Interviewer: What is the target, and where does the binder sit?

Designer: The target is UreF, a urease accessory protein from Alphaproteobacteria, possibly just one domain of it. A nanobody is modelled against two helical stretches and their neighbouring loops. All structures and outcomes here are computed, not measured.

Interviewer: The target sequence is: MTTGLLLRAFQHVDSQFPSGGFAFSQGLEAASQLQDLLGPFDPETSVTVQINNRWAGADRVALVRAYRCGGDLSTLAEVDAEVEASTCNDLLRAGSRRNGIGLLTSHARIGRPEASRYREMIRSSLAFGHLTVVQGLIWRSLGIDESTAILMSGYQAATSLTTAAIRLGLVGAIEAQVVLERSLDRVAALADDPVATGQPLQSFIPLSEIAVAMHGTSGQRLFSN

The starting nanobody is: QVQLVESGGGSAQPGGSLRLSCAVSGSTSGIFVMGWFRQAPGKQRELVARIYRATGSTNYADSVKGRFTISRDNGWNTVYLQSNSLKPEDSAVYYCNVATYNFLFQDTNEYWGQGTQVTVSS

Structure prediction before any mutation:
Amino acid sequence: MTTGLLLRAFQHVDSQFPSGGFAFSQGLEAASQLQDLLGPFDPETSVTVQINNRWAGADRVALVRAYRCGGDLSTLAEVDAEVEASTCNDLLRAGSRRNGIGLLTSHARIGRPEASRYREMIRSSLAFGHLTVVQGLIWRSLGIDESTAILMSGYQAATSLTTAAIRLGLVGAIEAQVVLERSLDRVAALADDPVATGQPLQSFIPLSEIAVAMHGTSGQRLFSN
Amino acid sequence: QVQLVESGGGSAQPGGSLRLSCAVSGSTSGIFVMGWFRQAPGKQRELVARIYRATGSTNYADSVKGRFTISRDNGWNTVYLQSNSLKPEDSAVYYCNVATYNFLFQDTNEYWGQGTQVTVSS
């Protein structure tokens, strides 16, 4: 990948475009709200569970499958429909569509023809516009290679989770950087896992994943303490 | 060119069932999705159900989930809508819809049937 393409990758992980953080921050926020029922949880464990499961088995797989569609927008719409069907939570499903359509609209306004074409398919109700699907389309059309696109997606997941943890008062700023560094190591390791043609999206129910991340002791107001 | 002919509409009692059919003919090789829309008097046309060719994935309007089932034959010559537990709110003209994608021109085309009336007595 050229230096120019690497700098473009940096641009697209910047907060100027809608990112994948909505789904990850919703999971972490739900965990902080369940603390009274399930006891205190380790924020780093919750971040790790989200990366190992939601990102690695669902978002990463959808991104790669969308990326590999190339310019075939009908096959892209098929991946989009599968993300729609496999996303059980109404808020996460709507948020994914909102963020994906926002990203697509930004690129259509910049004058990217594939963004304009897919946006028209969504307006015609032929596609949904899920964020991971739109990212696969757009990042490929920019010339970003598949391995870099996977890392961009994982970086956004890790940064979104650690940013949400700071906002929720679960970690301090220094601790968040340590958690982020470890999370990025995990992203790098998981990014090498192959994605098979047609690999199904892993089912993810945020509450059940949060429950797995929580280990024991009860405590109200942990994050206010 | 794709031609669509709906059938199976008619009247039903609340709680009853109807099975709509759409015969698909013409140049069908580019079809990637088929579906059903409906339009009640004074309302906008709305999606009821869709089925995607390659994955078999289906999508339903919330108002019909669990009551309606979309299916198709193996040759993509017919798409069906099995409509169970009908309510007066389901009364509308039901339209068959298909979409094609052309790689050479990178465009989509949509085709619509003439519609078939479904009336559920109150």

Numbering runs sequentially along each chain, without an antibody scheme. What touches what?

Designer: The binder's CDR2 loop faces target Glu78, Ala81, Leu126 and Phe128. CDR3 reaches target Gly71 through Ser74, plus Arg117, Met121 and Leu126, while CDR1 contributes Phe32.

Interviewer: The first trial makes Tyr52→Trp/Thr55→Ser in CDR2. What happens?

Designer: It ranks better and becomes the working design. Trp52 keeps tyrosine's contacts with target Glu78, Ala81 and Phe128, though here it loses Ala77 and a hydrogen bond to the Leu126 backbone. Ser55 gives up packing against target Glu78 but still hydrogen-bonds to it, and binder Phe103 gains target Gly71. The broader ring may suit this surface, but neither substitution is tested alone.

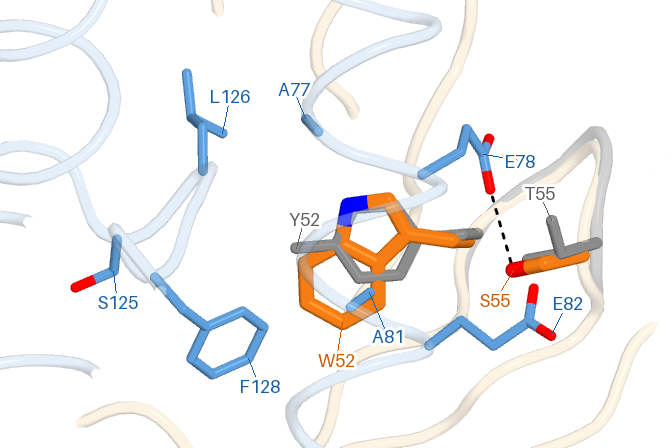
Tyr52→Trp/Thr55→Ser near target Glu78, Ala81 and Phe128, with old side chains gray, new ones orange and target residues blue. These views use one predicted model apiece and draw its polar contacts as dashes; only those that persist from model to model count as bonds in the text.

Interviewer: What about Trp52→Ile/Gln106→Thr?

Designer: Computed binding goes down sharply, and the binder cannot be placed reliably. Isoleucine removes the ring lying against target Ala81 and Phe128, while threonine may be too short to keep the hydrogen bond from CDR3's Gln106 to target Arg117.

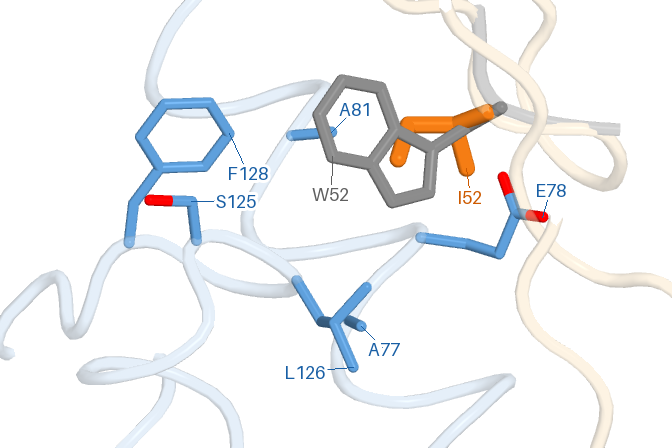
Trp52→Ile, overlaid on the earlier pose near target Ala81 and Phe128.

Interviewer: And Trp52→Leu/Ala54→Asn?

Designer: That ranks far worse, with no dependable structure to inspect. Leucine is hydrophobic but lacks tryptophan's flat face. Binder Ala54 sits against target Glu78 and hydrogen-bonds to it through its backbone, an arrangement asparagine might crowd.

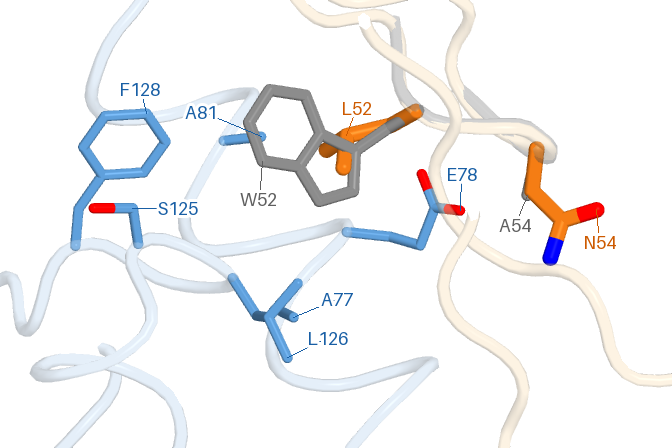
Trp52→Leu/Ala54→Asn on the earlier pose, beside target Glu78 and Phe128.

Interviewer: How does Trp52→Thr/Gln106→Trp fare?

Designer: It scores far below the working design. Its placement is uncertain, but threonine probably covers little of the patch around target Phe128, and tryptophan replaces the flexible amide that bonds to target Arg117.

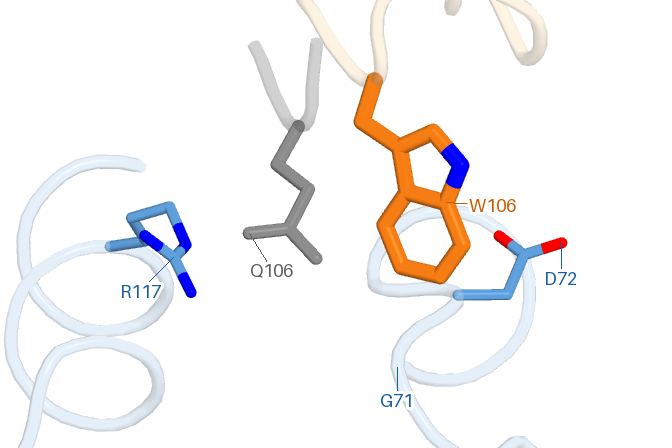
Gln106→Trp on the earlier pose, near target Asp72 and Arg117.

Interviewer: What does Ala54→Leu/Tyr101→Leu do?

Designer: The pair is predicted to be strongly deleterious, leaving the new contacts unresolved. Tyr101 in CDR3 lies along target Asp72, Leu73 and Ser74 and hydrogen-bonds to the Gly71 backbone. Leucine offers neither ring nor hydroxyl there, and may be too bulky at binder position 54.

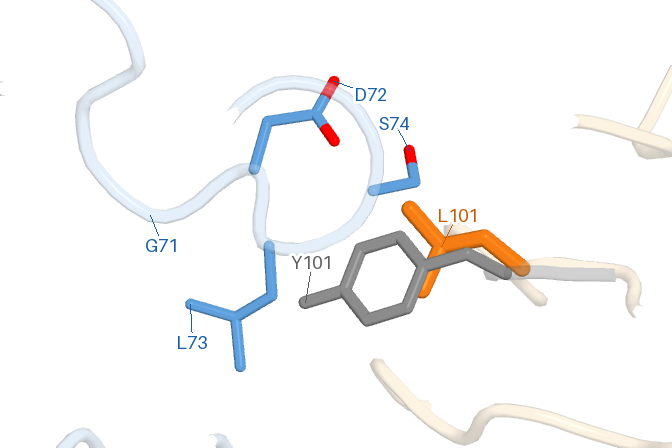
Tyr101→Leu on the earlier pose, along target Gly71 through Ser74.

Interviewer: And Tyr101→Ile/Thr108→Glu, both in CDR3?

Designer: It ranks far worse, and no convincing complex emerges. Besides removing the ring, it puts a charge where binder Thr108 touches target Met121 and Leu126. Those nonpolar neighbours would probably compensate poorly for stripping water from a carboxylate.

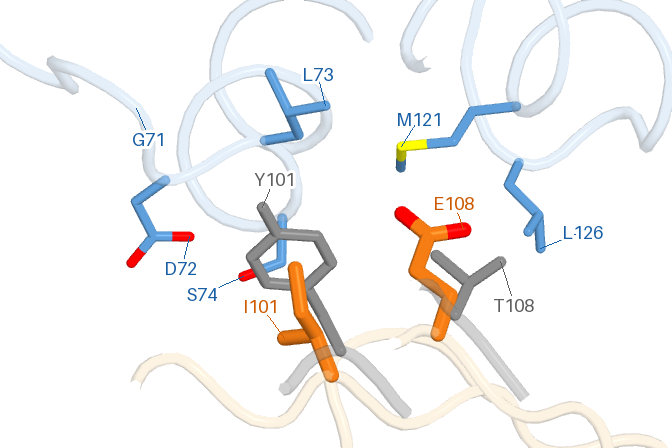
Tyr101→Ile/Thr108→Glu on the earlier pose, with target Leu73, Met121 and Leu126.

Interviewer: What comes of Gly30→Ser/Ser57→Val?

Designer: Computed binding goes up, and both substitutions join the working design. In CDR2, Ser57 touches only target Ala81, whereas valine also reaches Glu82 and Ala85. Its methyl groups plausibly suit the alanines on this helix face. Position 30 in CDR1 makes no lasting target contact either way, so valine is the likelier contributor, though the pair leaves that open.

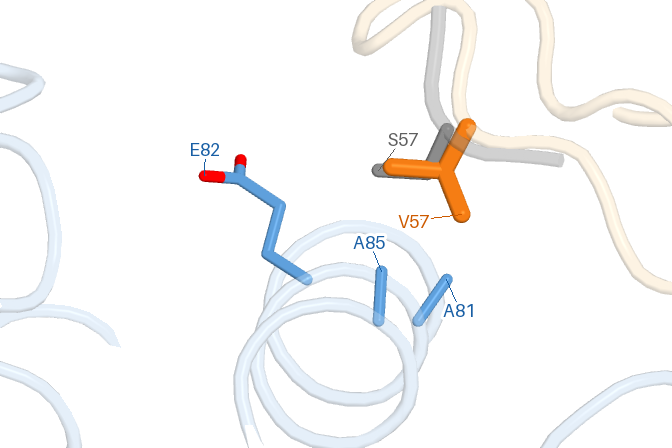
Ser57→Val beside target Ala81, Glu82 and Ala85.

Interviewer: How about Arg50→Thr/Ser55→Ile in CDR2?

Designer: This scores far below the new working design and has no trustworthy placement. Arg50 hydrogen-bonds to the backbone of target Ser125 and rests against Leu126, a reach threonine probably lacks. Isoleucine also removes the binder hydroxyl next to target Glu78.

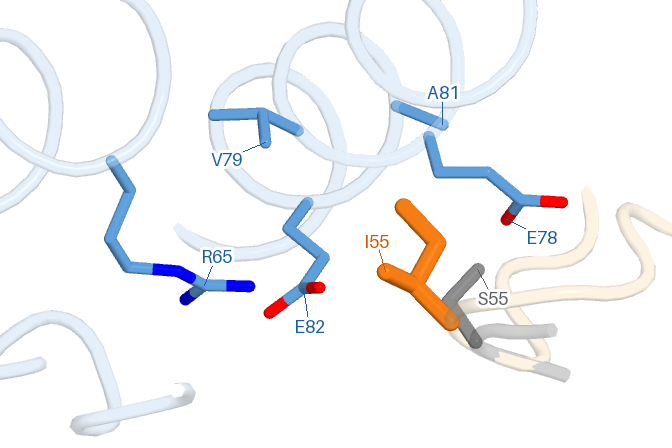
Ser55→Ile on the earlier pose, near target Glu78 and Glu82.

Interviewer: And Arg50→Asp/Tyr101→Phe?

Designer: Computed binding drops steeply, with the geometry left uncertain. Aspartate is short and cannot donate hydrogen bonds as arginine does. Phenylalanine removes only a hydroxyl, but its effect cannot be separated from aspartate's.

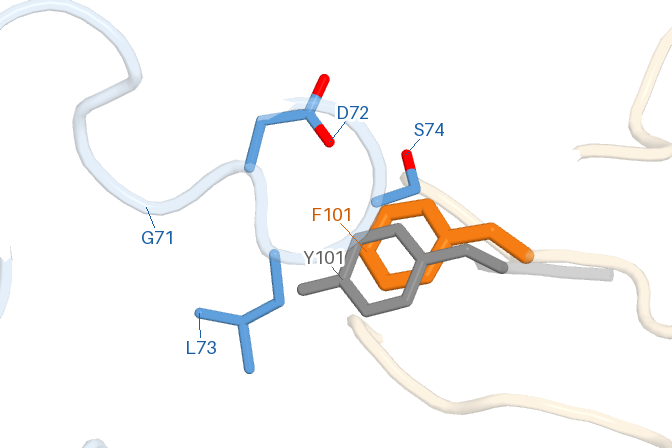
Tyr101→Phe on the earlier pose, beside target Asp72, Leu73 and Ser74.

Interviewer: What happens with Phe32→Tyr/Phe103→Leu?

Designer: It ranks worse. Binder Phe32 touches target Ser74, Met121 and Leu126, but tyrosine keeps only Ser74, perhaps because its hydroxyl fits the nonpolar patch poorly. In CDR3, Phe103 covers target Gly71 and Asp72, while leucine reaches only Asp72.

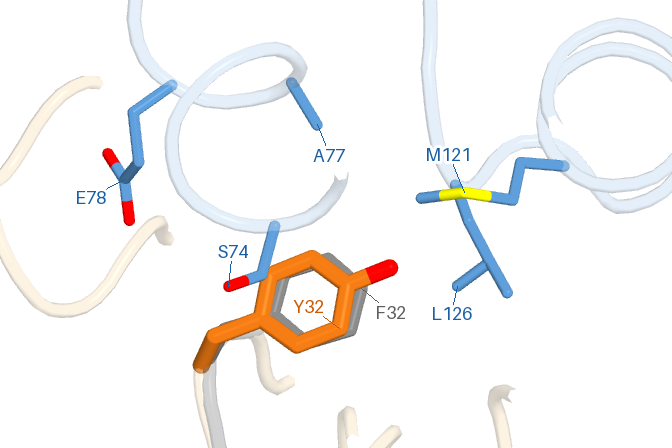
Phe32→Tyr among target Ser74, Met121 and Leu126.

Interviewer: And Phe32→Tyr/Phe103→Glu?

Designer: That scores far below the working design. Tyr32 again keeps only target Ser74, Glu103 brings a negative charge close to target Asp72, and binder Tyr101 loses contact with that aspartate. Only position 103 differs from the previous trial, so glutamate fares worse than leucine there, probably through repulsion.

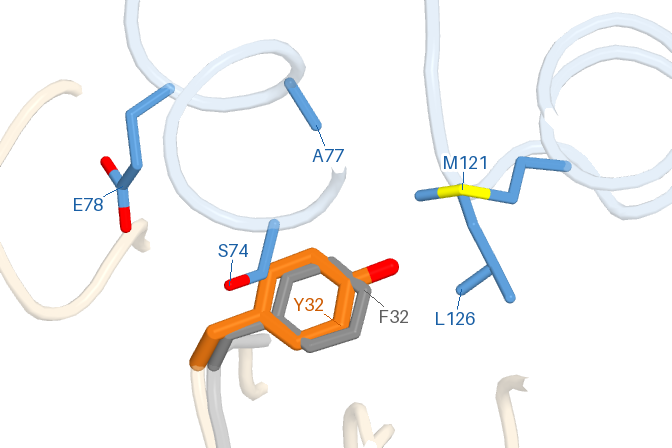
Phe32→Tyr with target Ser74, Ala77, Met121 and Leu126.

Interviewer: What about Tyr101→Gln/Thr108→Glu?

Designer: It is predicted to be highly deleterious and yields no reliable complex. Glutamine is polar but has no ring to lay along target Asp72 through Ser74. Both trials containing Glu108 also replace Tyr101, so the blame remains unassigned.

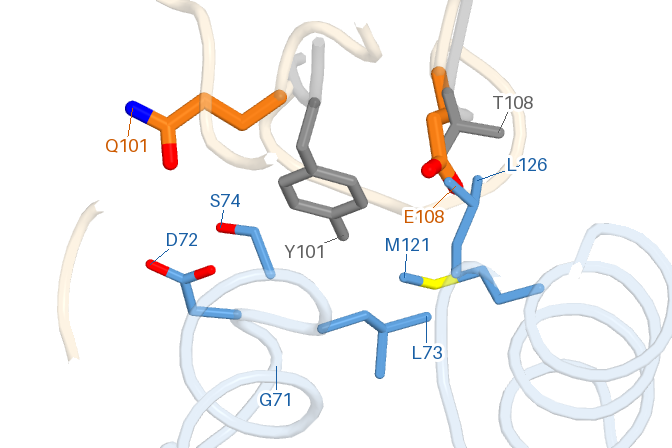
Tyr101→Gln/Thr108→Glu on the earlier pose, near target Asp72, Met121 and Leu126.

Interviewer: How does Trp52→Gly/Phe103→Met compare?

Designer: It ranks far worse, without a clear binding orientation. In the current working design, Trp52 hydrogen-bonds to the target's Leu126 backbone as well as covering Glu78, Ala81 and Phe128. Glycine removes that whole side chain and may loosen the loop, while methionine replaces the ring over target Gly71.

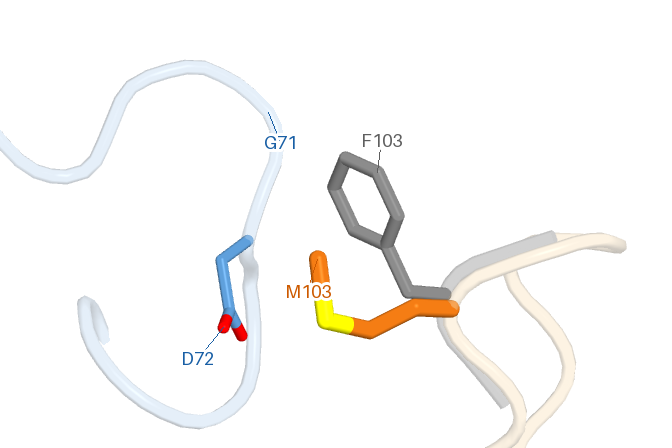
Phe103→Met on the earlier pose, by target Gly71 and Asp72.

Interviewer: And Arg50→Tyr/Trp52→Leu?

Designer: Computed binding falls a long way, and the new contacts cannot be read. Both original residues bond to the target backbone, at Ser125 and Leu126 respectively. Adding a ring at binder position 50 apparently cannot make up for what is removed.

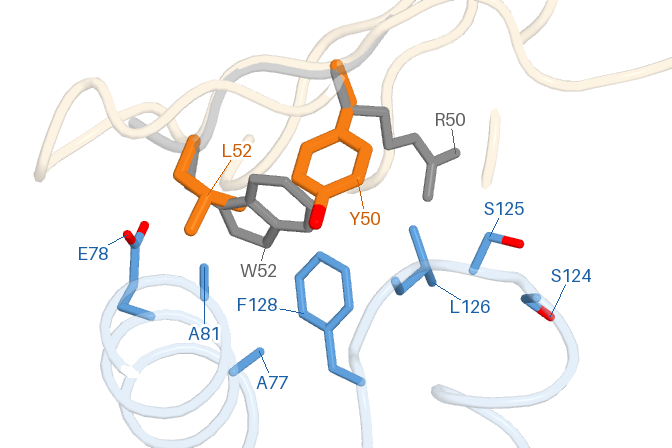
Arg50→Tyr/Trp52→Leu on the earlier pose, facing target Ser125, Leu126 and Phe128.

Interviewer: What does Ala99→Gln/Tyr101→Phe give?

Designer: It scores far below the working design, with no settled placement. Ala99 in CDR3 nestles against target Leu126, where glutamine may be too large or polar. The hydroxyl of binder Tyr101 may matter too, although its bond to target Gly71 is absent from the current working design, so the contacts do not settle this.

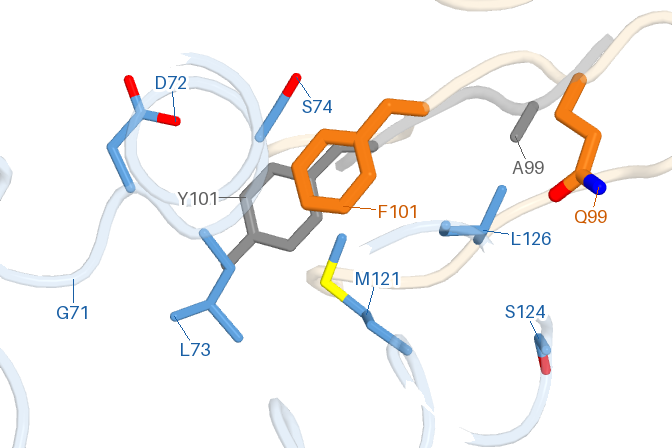
Ala99→Gln/Tyr101→Phe near target Gly71 through Ser74 and Leu126.

Interviewer: And Ala54→Ser/Asn59→Met in CDR2?

Designer: The pair is predicted to be beneficial and is kept. Ser54 retains alanine's backbone hydrogen bond and packing with target Glu78, and Met59 touches target Phe128 as asparagine does. These unchanged contacts do not explain the gain, though methionine may be a better partner for an aromatic ring.

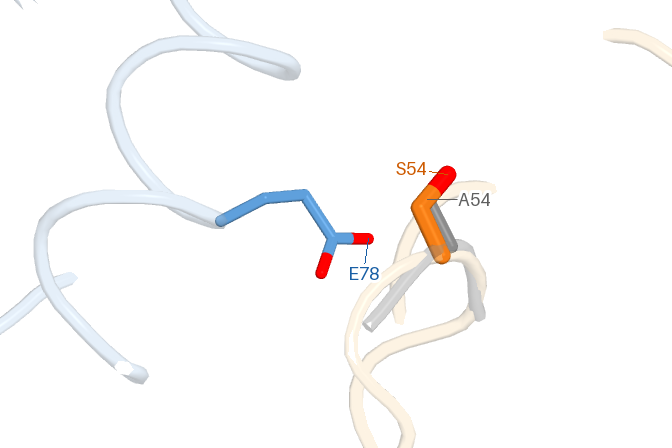
Ala54→Ser beside target Glu78.

Interviewer: Which design comes out best overall?

Designer: The one carrying Gly30→Ser/Tyr52→Trp/Ala54→Ser/Thr55→Ser/Ser57→Val/Asn59→Met. It ranks far better than the start, and its interface is predicted with moderate confidence.

Its sequence is: QVQLVESGGGSAQPGGSLRLSCAVSGSTSSIFVMGWFRQAPGKQRELVARIWRSSGVTMYADSVKGRFTISRDNGWNTVYLQSNSLKPEDSAVYYCNVATYNFLFQDTNEYWGQGTQVTVSS

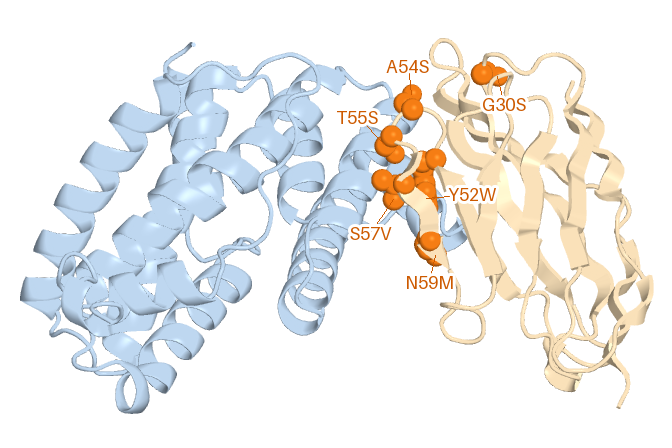
The final complex, with the target pale blue, the binder pale orange and side chains differing from the start as orange spheres.

Interviewer: So what does this target want from a binder?

Designer: The predictions favor aromatic rings at binder Phe32, Trp52, Tyr101 and Phe103, with Arg50 reaching the target's Ser124 and Ser125 backbone and binder Gln106 meeting target Arg117. They favor small residues at binder positions 54 and 55, whose backbones join that of Arg53 in bonding to target Glu78. Nonpolar side chains at 57 and 59 appear to suit the target's helical alanines and Phe128.

They disfavor shrinking binder Trp52, replacing Arg50 or Tyr101, adding polarity beside target Met121 and Leu126, and placing an acid near target Asp72. Because the substitutions come in pairs, most of these preferences are inferences, and the case against glutamate at binder position 103 is the most direct.